Client: What surface of the target does the binder cover?

Consultant: A largely helical patch of a DUF1845 domain-containing protein from Pseudomonas, with adjoining loops and strands. Structures and binding outcomes here are all computed, so experiments might disagree.

Client: The target sequence is: MAIQSPPSIDDFEGLRARSKGAVDTAVDYLIRIDNLLVRMGELLYVMQPFQSGRLAIDFNLHRGQTKPFIRVYRKLRAGKGKWTSTNVSHLGLTKRVKRSRDFEPNHKLMLVLCERITQLFVLRAHMLERLRVLIYGATKTLLHRDDELQELEALVGGMLERVEMKFEGQIEVE

The starting minibinder, 66 residues long, is: MSRRDLSEKEQEEFREMVAKAHEVGLKELGMSDEEFVVALLEFLEKFGSNVKAMIPHLKEYARRNR

This is the structural model for those sequences.
Amino acid sequence: MAIQSPPSIDDFEGLRARSKGAVDTAVDYLIRIDNLLVRMGELLYVMQPFQSGRLAIDFNLHRGQTKPFIRVYRKLRAGKGKWTSTNVSHLGLTKRVKRSRDFEPNHKLMLVLCERITQLFVLRAHMLERLRVLIYGATKTLLHRDDELQELEALVGGMLERVEMKFEGQIEVE
Amino acid sequence: MSRRDLSEKEQEEFREMVAKAHEVGLKELGMSDEEFVVALLEFLEKFGSNVKAMIPHLKEYARRNR
């Protein structure tokens, strides 16, 4: 039995191509954002003294995904020479730029850089949320409805077979 | 090469040179803080940690973008 396409097949192929293109574009933007965040992390490292209170951007594994975190590094009181880090929000990041004497030379630049880091984190989160809604929604719908569709396909196929057998029998009767 | 390969002394020297270059950009070239950060990102991408070449780069950047 030949498999036939519905009259709408070309429109669905167009939709597939546009959907794939949109996802590819969004992922390309996310890659560009993360590349900028890596470089901005390098600027943070070189523009601040090697002292407690400095800001950083680190990429770490979280729930199966590598993603950027903004961190404040501080020296441990009991662990001489050791550092600890605490994740902080990208919102209001300029308020976290330390103002001590050794931080002063690049303070204005740090404010500019932190404002741009905030903007990139906001854009990154927005883009990811839209992708997650698309992917999660489609996957959940397919898993939920696949059994129903298969059952309907089997029912209709069986009905068509019975109709064909009935007509063949009637044609062959004298 | 990563900037994070710098010794503590080299990092301090780099930090001071960035501050000095920023002052030149502001006072002599009319660059805003934002323009300087963009120029610095471009510089670090192209020239690594060679901060002594930063002033000529800033002058060329300002000429092209003004």
């Amino acid at each position: 039995m030949a498999i036939q396409s519905p009259p709408s097949i070309d429109d669905f192929e167009g939709l597939r191509a546009r959907s794939k293109g949109a996802v590819d574009t969004a992922v390309d933007y996310l890659i560009r954002i993360d590349n900028l965040l890596v470089r901005m992390g390098e600027l943070l490292y070189v523009m601040q003294p090697f002292q407690s209170g400095r800001l950083a951007i680190d990429f770490n594994l979280h729930r199966g995904q590598t993603k950027p975190f903004i961190r404040v590094y501080r020296k441990l009181r009991a662990g001489k020479g050791k550092w600890t880090s605490t994740n902080v929000s990208h919102l209001g990041l300029t308020k976290r730029v330390k103002r001590s004497r050794d931080f002063e030379p690049n303070h204005k630049l740090m404010l500019v850089l932190c404002e741009r880091i905030t903007q990139l984190f906001v854009l990154r989160a927005h883009m990811l949320e839209r992708l997650r809604v698309l992917i999660y929604g489609a996957t959940k719908t397919l898993l939920h409805r696949d059994d129903e569709l298969q059952e309907l396909e089997a029912l209709v196929g069986g009905m068509l077979e019975r109709v064909e057998m009935k007509f063949e029998g009637q044609i062959e009767v004298e | 090469m990563s900037r994070r390969d710098l010794s503590e002394k080299e990092q301090e020297e780099f930090r001071e040179m960035v501050a000095k270059a920023h002052e030149v950009g502001l006072k002599e070239l009319g660059m805003s803080d934002e323009e300087f950060v963009v120029a610095l990102l471009e510089f670090l991408e192209k020239f690594g940690s060679n901060v002594k070449a930063m002033i000529p780069h800033l002058k060329e950047y300002a000429r092209r973008n003004r």

With L40→F/L41→S, is binding tightened or loosened?

Consultant: Loosened, by prediction. Neither design is placed reliably on the target, so contacts cannot explain these mutations in the binder's second helix. The start remains the reference, meaning the best design so far, on which each new variant is built.

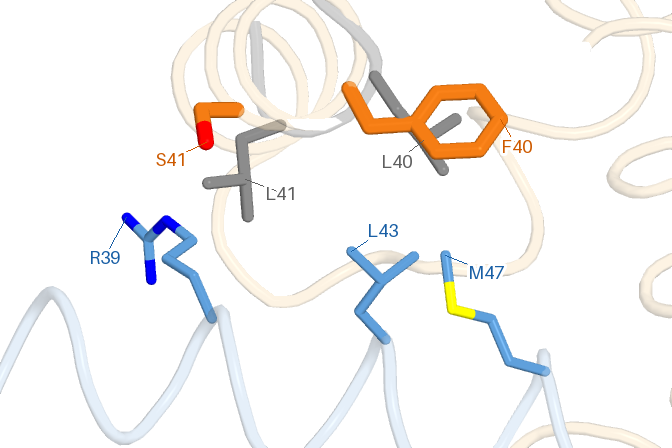
L40→F/L41→S, with old side chains gray, new ones orange, and target R39, L43 and M47 blue. Throughout, dashed lines are the polar contacts of just the one model drawn; the description keeps to bonds found in a majority of the models.

Client: Compared with the reference, has R3→L/L44→V improved binding?

Consultant: Yes, predicted binding improves greatly, and this becomes the reference. The binder now has a defined position: L3, in its opening loop, rests against target E42 and V46, while second-helix V44 grazes target E42 and L43. A nonpolar loop residue and a smaller helix residue may both fit better, but their effects cannot be separated.

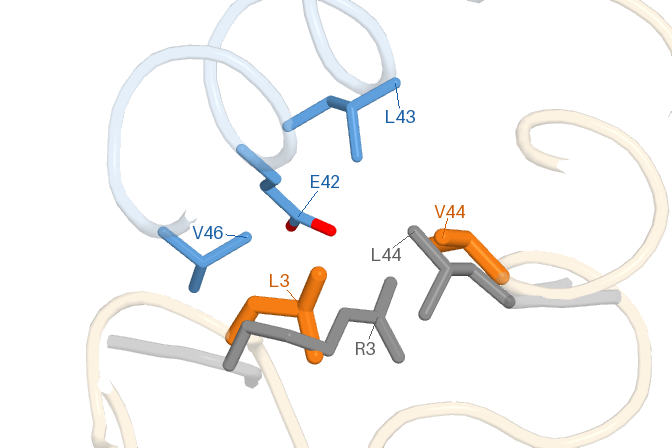
R3→L/L44→V with target E42, L43 and V46.

Client: Assess whether E34→D/L40→Y damages binding.

Consultant: It does; modelled binding suffers. Binder residue 34 keeps its salt bridge to target R116. Binder Y40 reaches target M47 and L109 as well as the leucine's partner, L43, but binder L41 and E45 stop packing against target R39. The larger ring may shift the second helix, trading one contact for another.

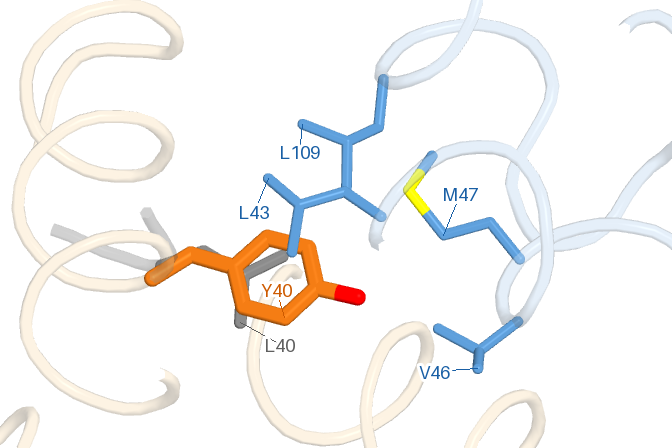
L40→Y with target L43, V46, M47 and L109.

Client: Is D33→L/E34→Y an improvement over the reference?

Consultant: No, it's a large predicted step backward, with no dependable placement. In the reference, binder D33 brushes target K108, L109 and V112, and binder E34 pairs with target R116. Removing both acids probably spoils the match to this positively charged stretch.

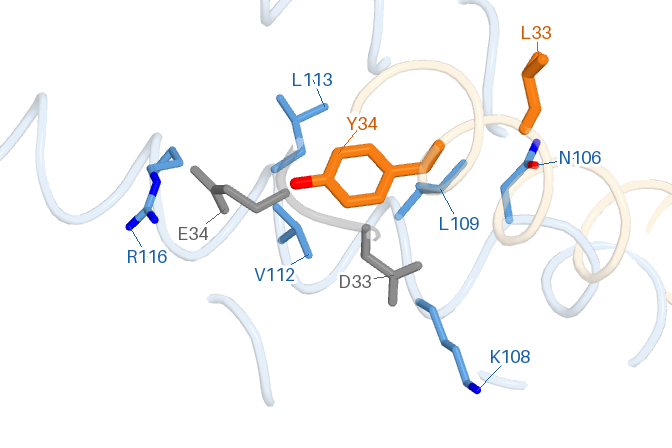
D33→L/E34→Y laid onto the reference's pose, with target K108, L109, V112 and R116.

Client: Does V18→L/E34→M tighten or loosen binding?

Consultant: It loosens it sharply in the prediction, and the binder's position becomes uncertain. First-helix V18 has only light contact with target N106 and L109 in the reference. Methionine cannot replace binder E34's salt bridge to target R116, a plausible cause, though the added leucine may contribute.

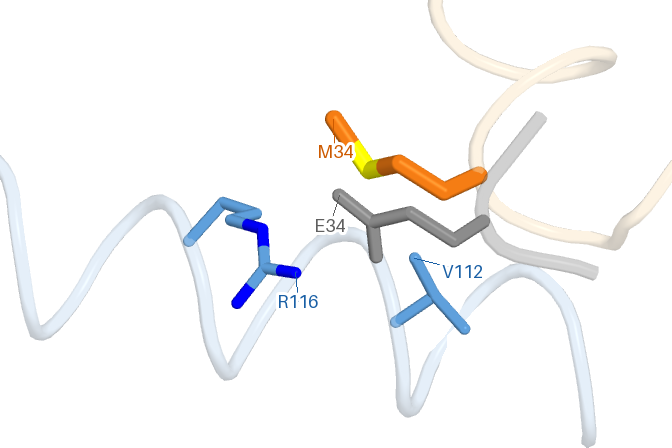
E34→M with target V112 and R116.

Client: Against the reference, does L6→F/V18→L bind better?

Consultant: No, computed binding declines. Binder loop residue 6 gives up its slight touch on target V46. Binder L18 settles against target M47 and L109, yet binder Q11 loses target V46 and its hydrogen bonds to the backbone of Y45 and Q48. The extra bulk may displace the first helix.

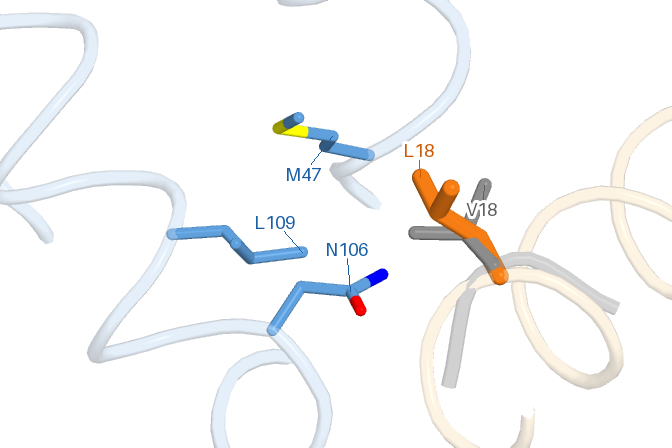
V18→L with target M47, N106 and L109.

Client: Assess whether R4→E/F43→Q harms binding.

Consultant: It does; predicted binding suffers badly, and no reliable arrangement remains. In the reference, binder R4 lies against target Y45, hydrogen-bonds to the I57 backbone and forms a salt bridge with D58, which glutamate would likely repel. Binder F43 has no lasting target contact, but might support the fold.

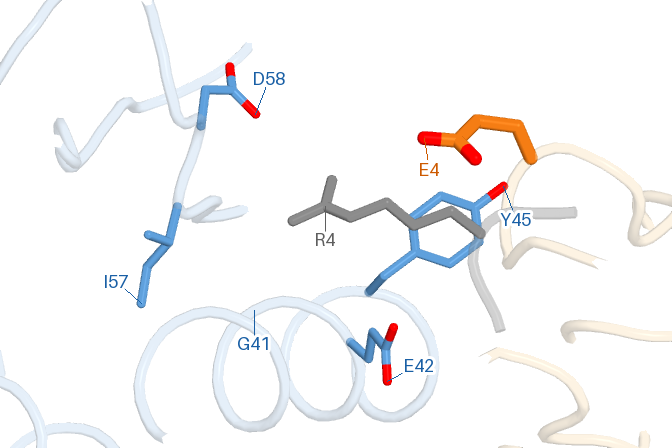
R4→E with target Y45, I57 and D58.

Client: Is R4→V/H22→R an improvement?

Consultant: No, it's a step backward in the model. Binder V4 retains target Y45 but cannot make arginine's polar links. On the first helix, R22 keeps the histidine's contact with target L109 while bringing a positive charge close to target K108. Either could be costly.

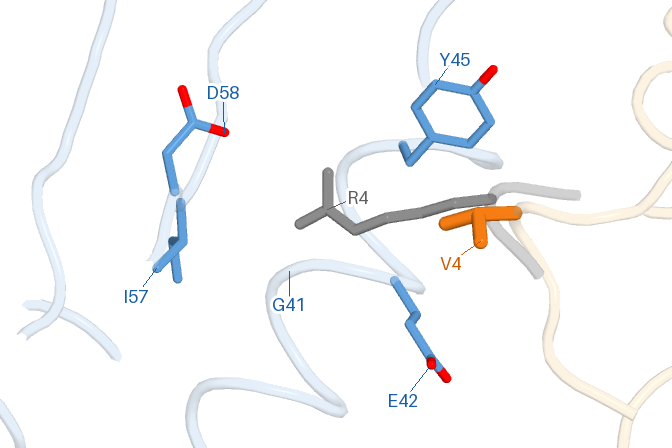
R4→V with target Y45, I57 and D58.

Client: With F14→Y/D33→E, is binding tightened or loosened?

Consultant: Tightened, by the look of the prediction, so both mutations carry forward. Binder residue 14, on the first helix, leans on target V46 with either ring. Binder E33 sits against target K108, which aspartate only skims. The longer acid may reach that lysine more easily, although the tyrosine could share the credit.

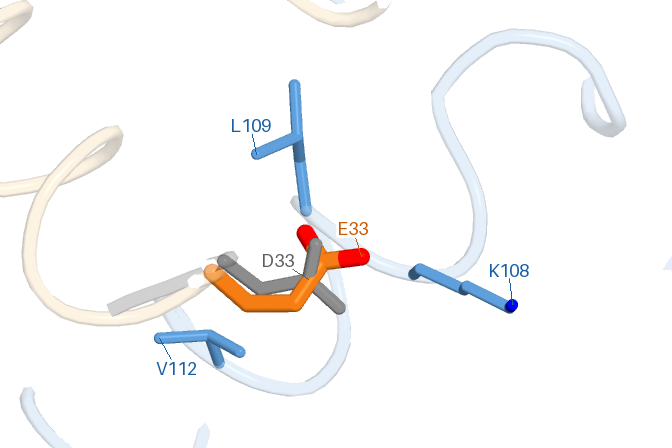
D33→E with target K108, L109 and V112.

Client: Compared with this new reference, has L3→M/R4→N improved binding?

Consultant: No, binding is expected to decline. Binder M3 keeps target E42 but loses V46, and binder N4 merely grazes target Y45, without the links to I57 and D58. Binder S2 also loses its hydrogen bond to target E42. The loop seems less well anchored, despite closer contact between binder V44 and target E42.

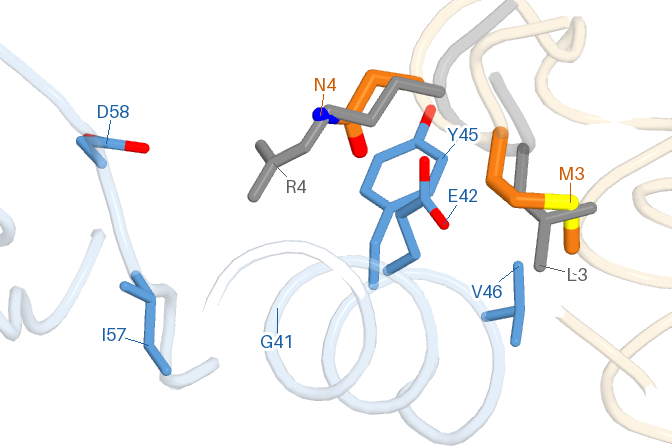
L3→M/R4→N with target E42, Y45, V46, I57 and D58.

Client: Assess whether F36→A/V44→L damages binding.

Consultant: It does, severely, according to a prediction that can no longer place the binder with confidence. Alanine removes the second-helix ring that meets target L109, while leucine restores the starting bulk near target E42 and L43. A cavity at one site and crowding at the other are both plausible.

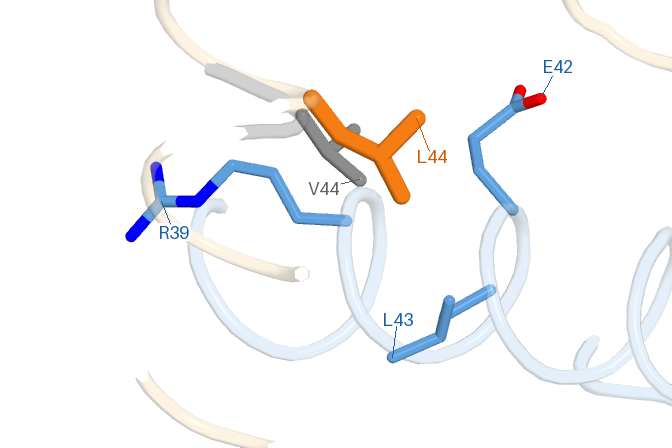
V44→L with target R39, E42 and L43.

Client: Is L3→Y/V18→L an advance on the reference?

Consultant: No, it's a big computed step backward. Binder Y3 keeps target E42 and V46, adding Y45 and a backbone hydrogen bond to E42. However, binder L18 loses valine's faint contact with target L109, and binder Q11 comes away from target Y45 and V46. Q11 also loses these in the last variant containing V18→L, which casts suspicion on that leucine.

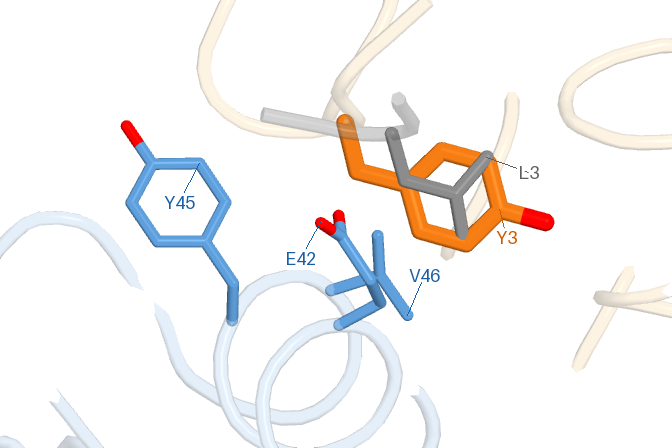
L3→Y with target E42, Y45 and V46.

Client: Does R15→F/A19→N tighten or loosen binding?

Consultant: Seemingly neither; predicted binding is about level, and the reference stays. On the first helix, F15 covers target M47, Q48 and P49 as arginine does, minus the hydrogen bond to Q48's backbone. Binder N19 and H22 gain hydrogen bonds to target N106, while binder V37 leaves target V112. Gains and losses may cancel.

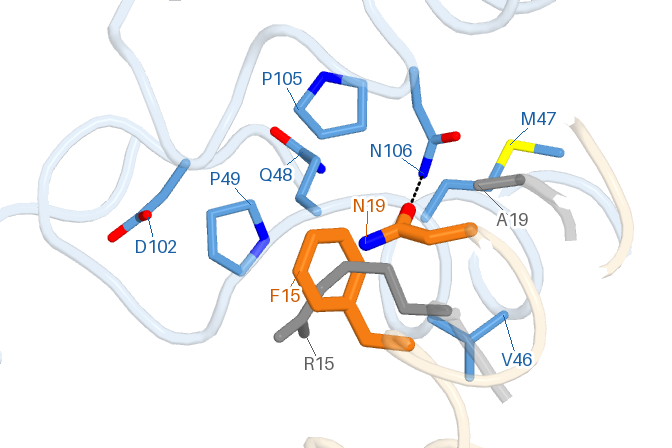
R15→F/A19→N with target M47, Q48, P49, P105 and N106.

Client: Relative to the reference, does L3→K/E45→W improve binding?

Consultant: No, modelled binding declines steeply. Binder K3 still meets target E42 and V46, though lysine is a poorer partner for nonpolar valine. Second-helix W45 lies against target R39 but lacks the glutamate's salt bridge. Similar packing may conceal worse chemistry at both sites.

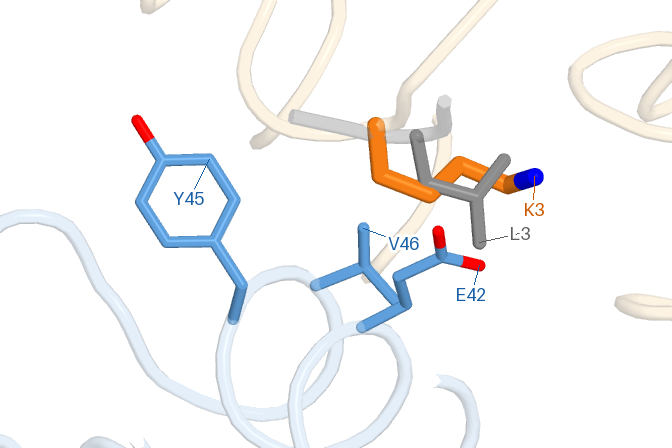
L3→K with target E42, Y45 and V46.

Client: Assess whether F36→I/E45→D harms binding.

Consultant: It doesn't; predicted binding improves greatly, making this the reference. Binder I36 still meets target L109, and binder D45 preserves the salt bridge to target R39. Elsewhere, binder Q11 trades hydrogen bonds to target Y45 and Q48 for one to R54, binder R15 bonds to target D102's backbone, and binder V18 closes on target M47. The smaller side chains may let the binder reseat; their own contacts don't explain the gain.

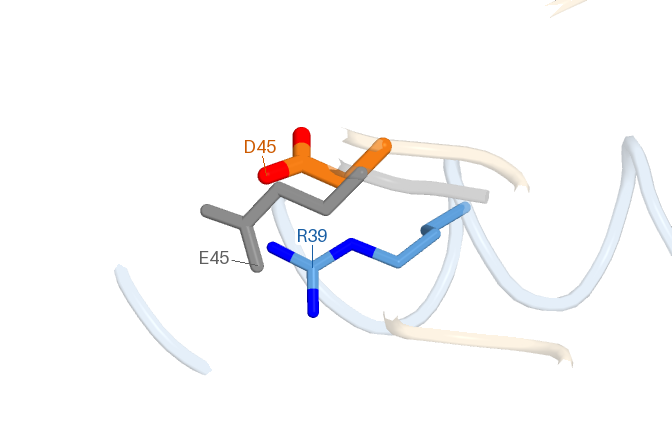
E45→D with target R39.

Client: Is E33→D/V44→A an improvement over that?

Consultant: No, it's a major predicted setback, leaving the binding position unresolved. In the reference, binder E33 touches target L109, and binder V44 nestles against target R39 and L43. Shortening both may remove too much contact.

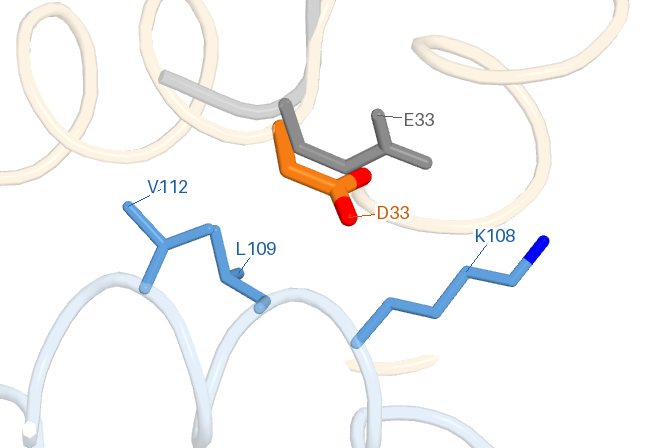
E33→D with target K108, L109 and V112.

Client: With E8→M/V18→Y, is binding tightened or loosened?

Consultant: Greatly loosened, as modelled. Binder residue 8, on the first helix, keeps target F50. Binder Y18 retains target M47 but exchanges N106 for L43 and V46. Meanwhile, binder Q11 loses target V46 and R54, and binder L41 loses target L113. The ring may act as a wedge.

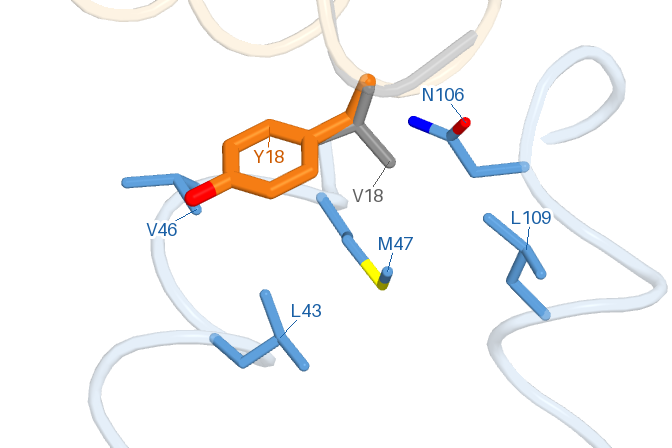
V18→Y with target L43, V46, M47 and N106.

Client: Compared with the reference, has R4→K/I36→R improved binding?

Consultant: No, computed binding falls sharply, with no trustworthy placement. Lysine keeps the charge but may not span target I57 and D58 as arginine's forked tip does. Binder R36 puts a charge where isoleucine meets nonpolar target L109. Either could be responsible.

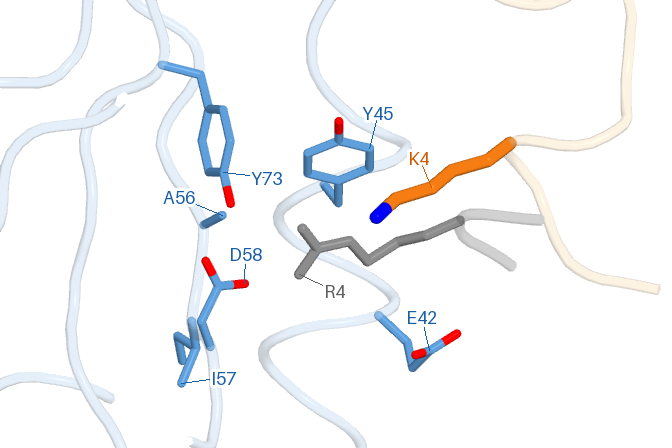
R4→K laid onto the reference's pose, with target Y45, I57 and D58.

Client: Which design is best overall?

Consultant: The one carrying R3→L/F14→Y/D33→E/F36→I/L44→V/E45→D. It is predicted to bind far better than the start, through a confidently modelled interface. Its sequence is: MSLRDLSEKEQEEYREMVAKAHEVGLKELGMSEEEIVVALLEFVDKFGSNVKAMIPHLKEYARRNR

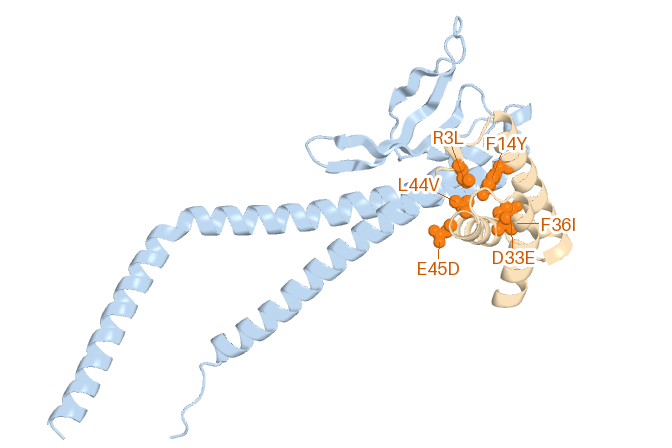
The final complex, with the target pale blue, the binder pale orange, and side chains that differ from the start as orange spheres.

Client: What does this target want from a binder?

Consultant: The predictions favor a nonpolar center bordered by matched charges, though paired mutations make each individual preference an inference. In the binder's loop, they favor leucine at 3 against target E42 and V46, and arginine at 4 for target Y45, I57 and D58.

On the first helix, Q11 and Y14 cover target V46, R15 lies along target M47 to P49, and compact V18 fits target M47 and N106. On the second, aliphatic I36, V37, L40, L41 and V44 together cover target L43, L109 and L113. Acids are favored at binder 33 and 34, near the target's basic stretch, and at binder 45, opposite target R39.

The predictions argue against removing those acids, replacing binder R4, enlarging binder 18 or 40, resizing V44, or putting positive charge at binder 22 or 36. A bigger side chain that adds contacts of its own often comes with lost contacts elsewhere.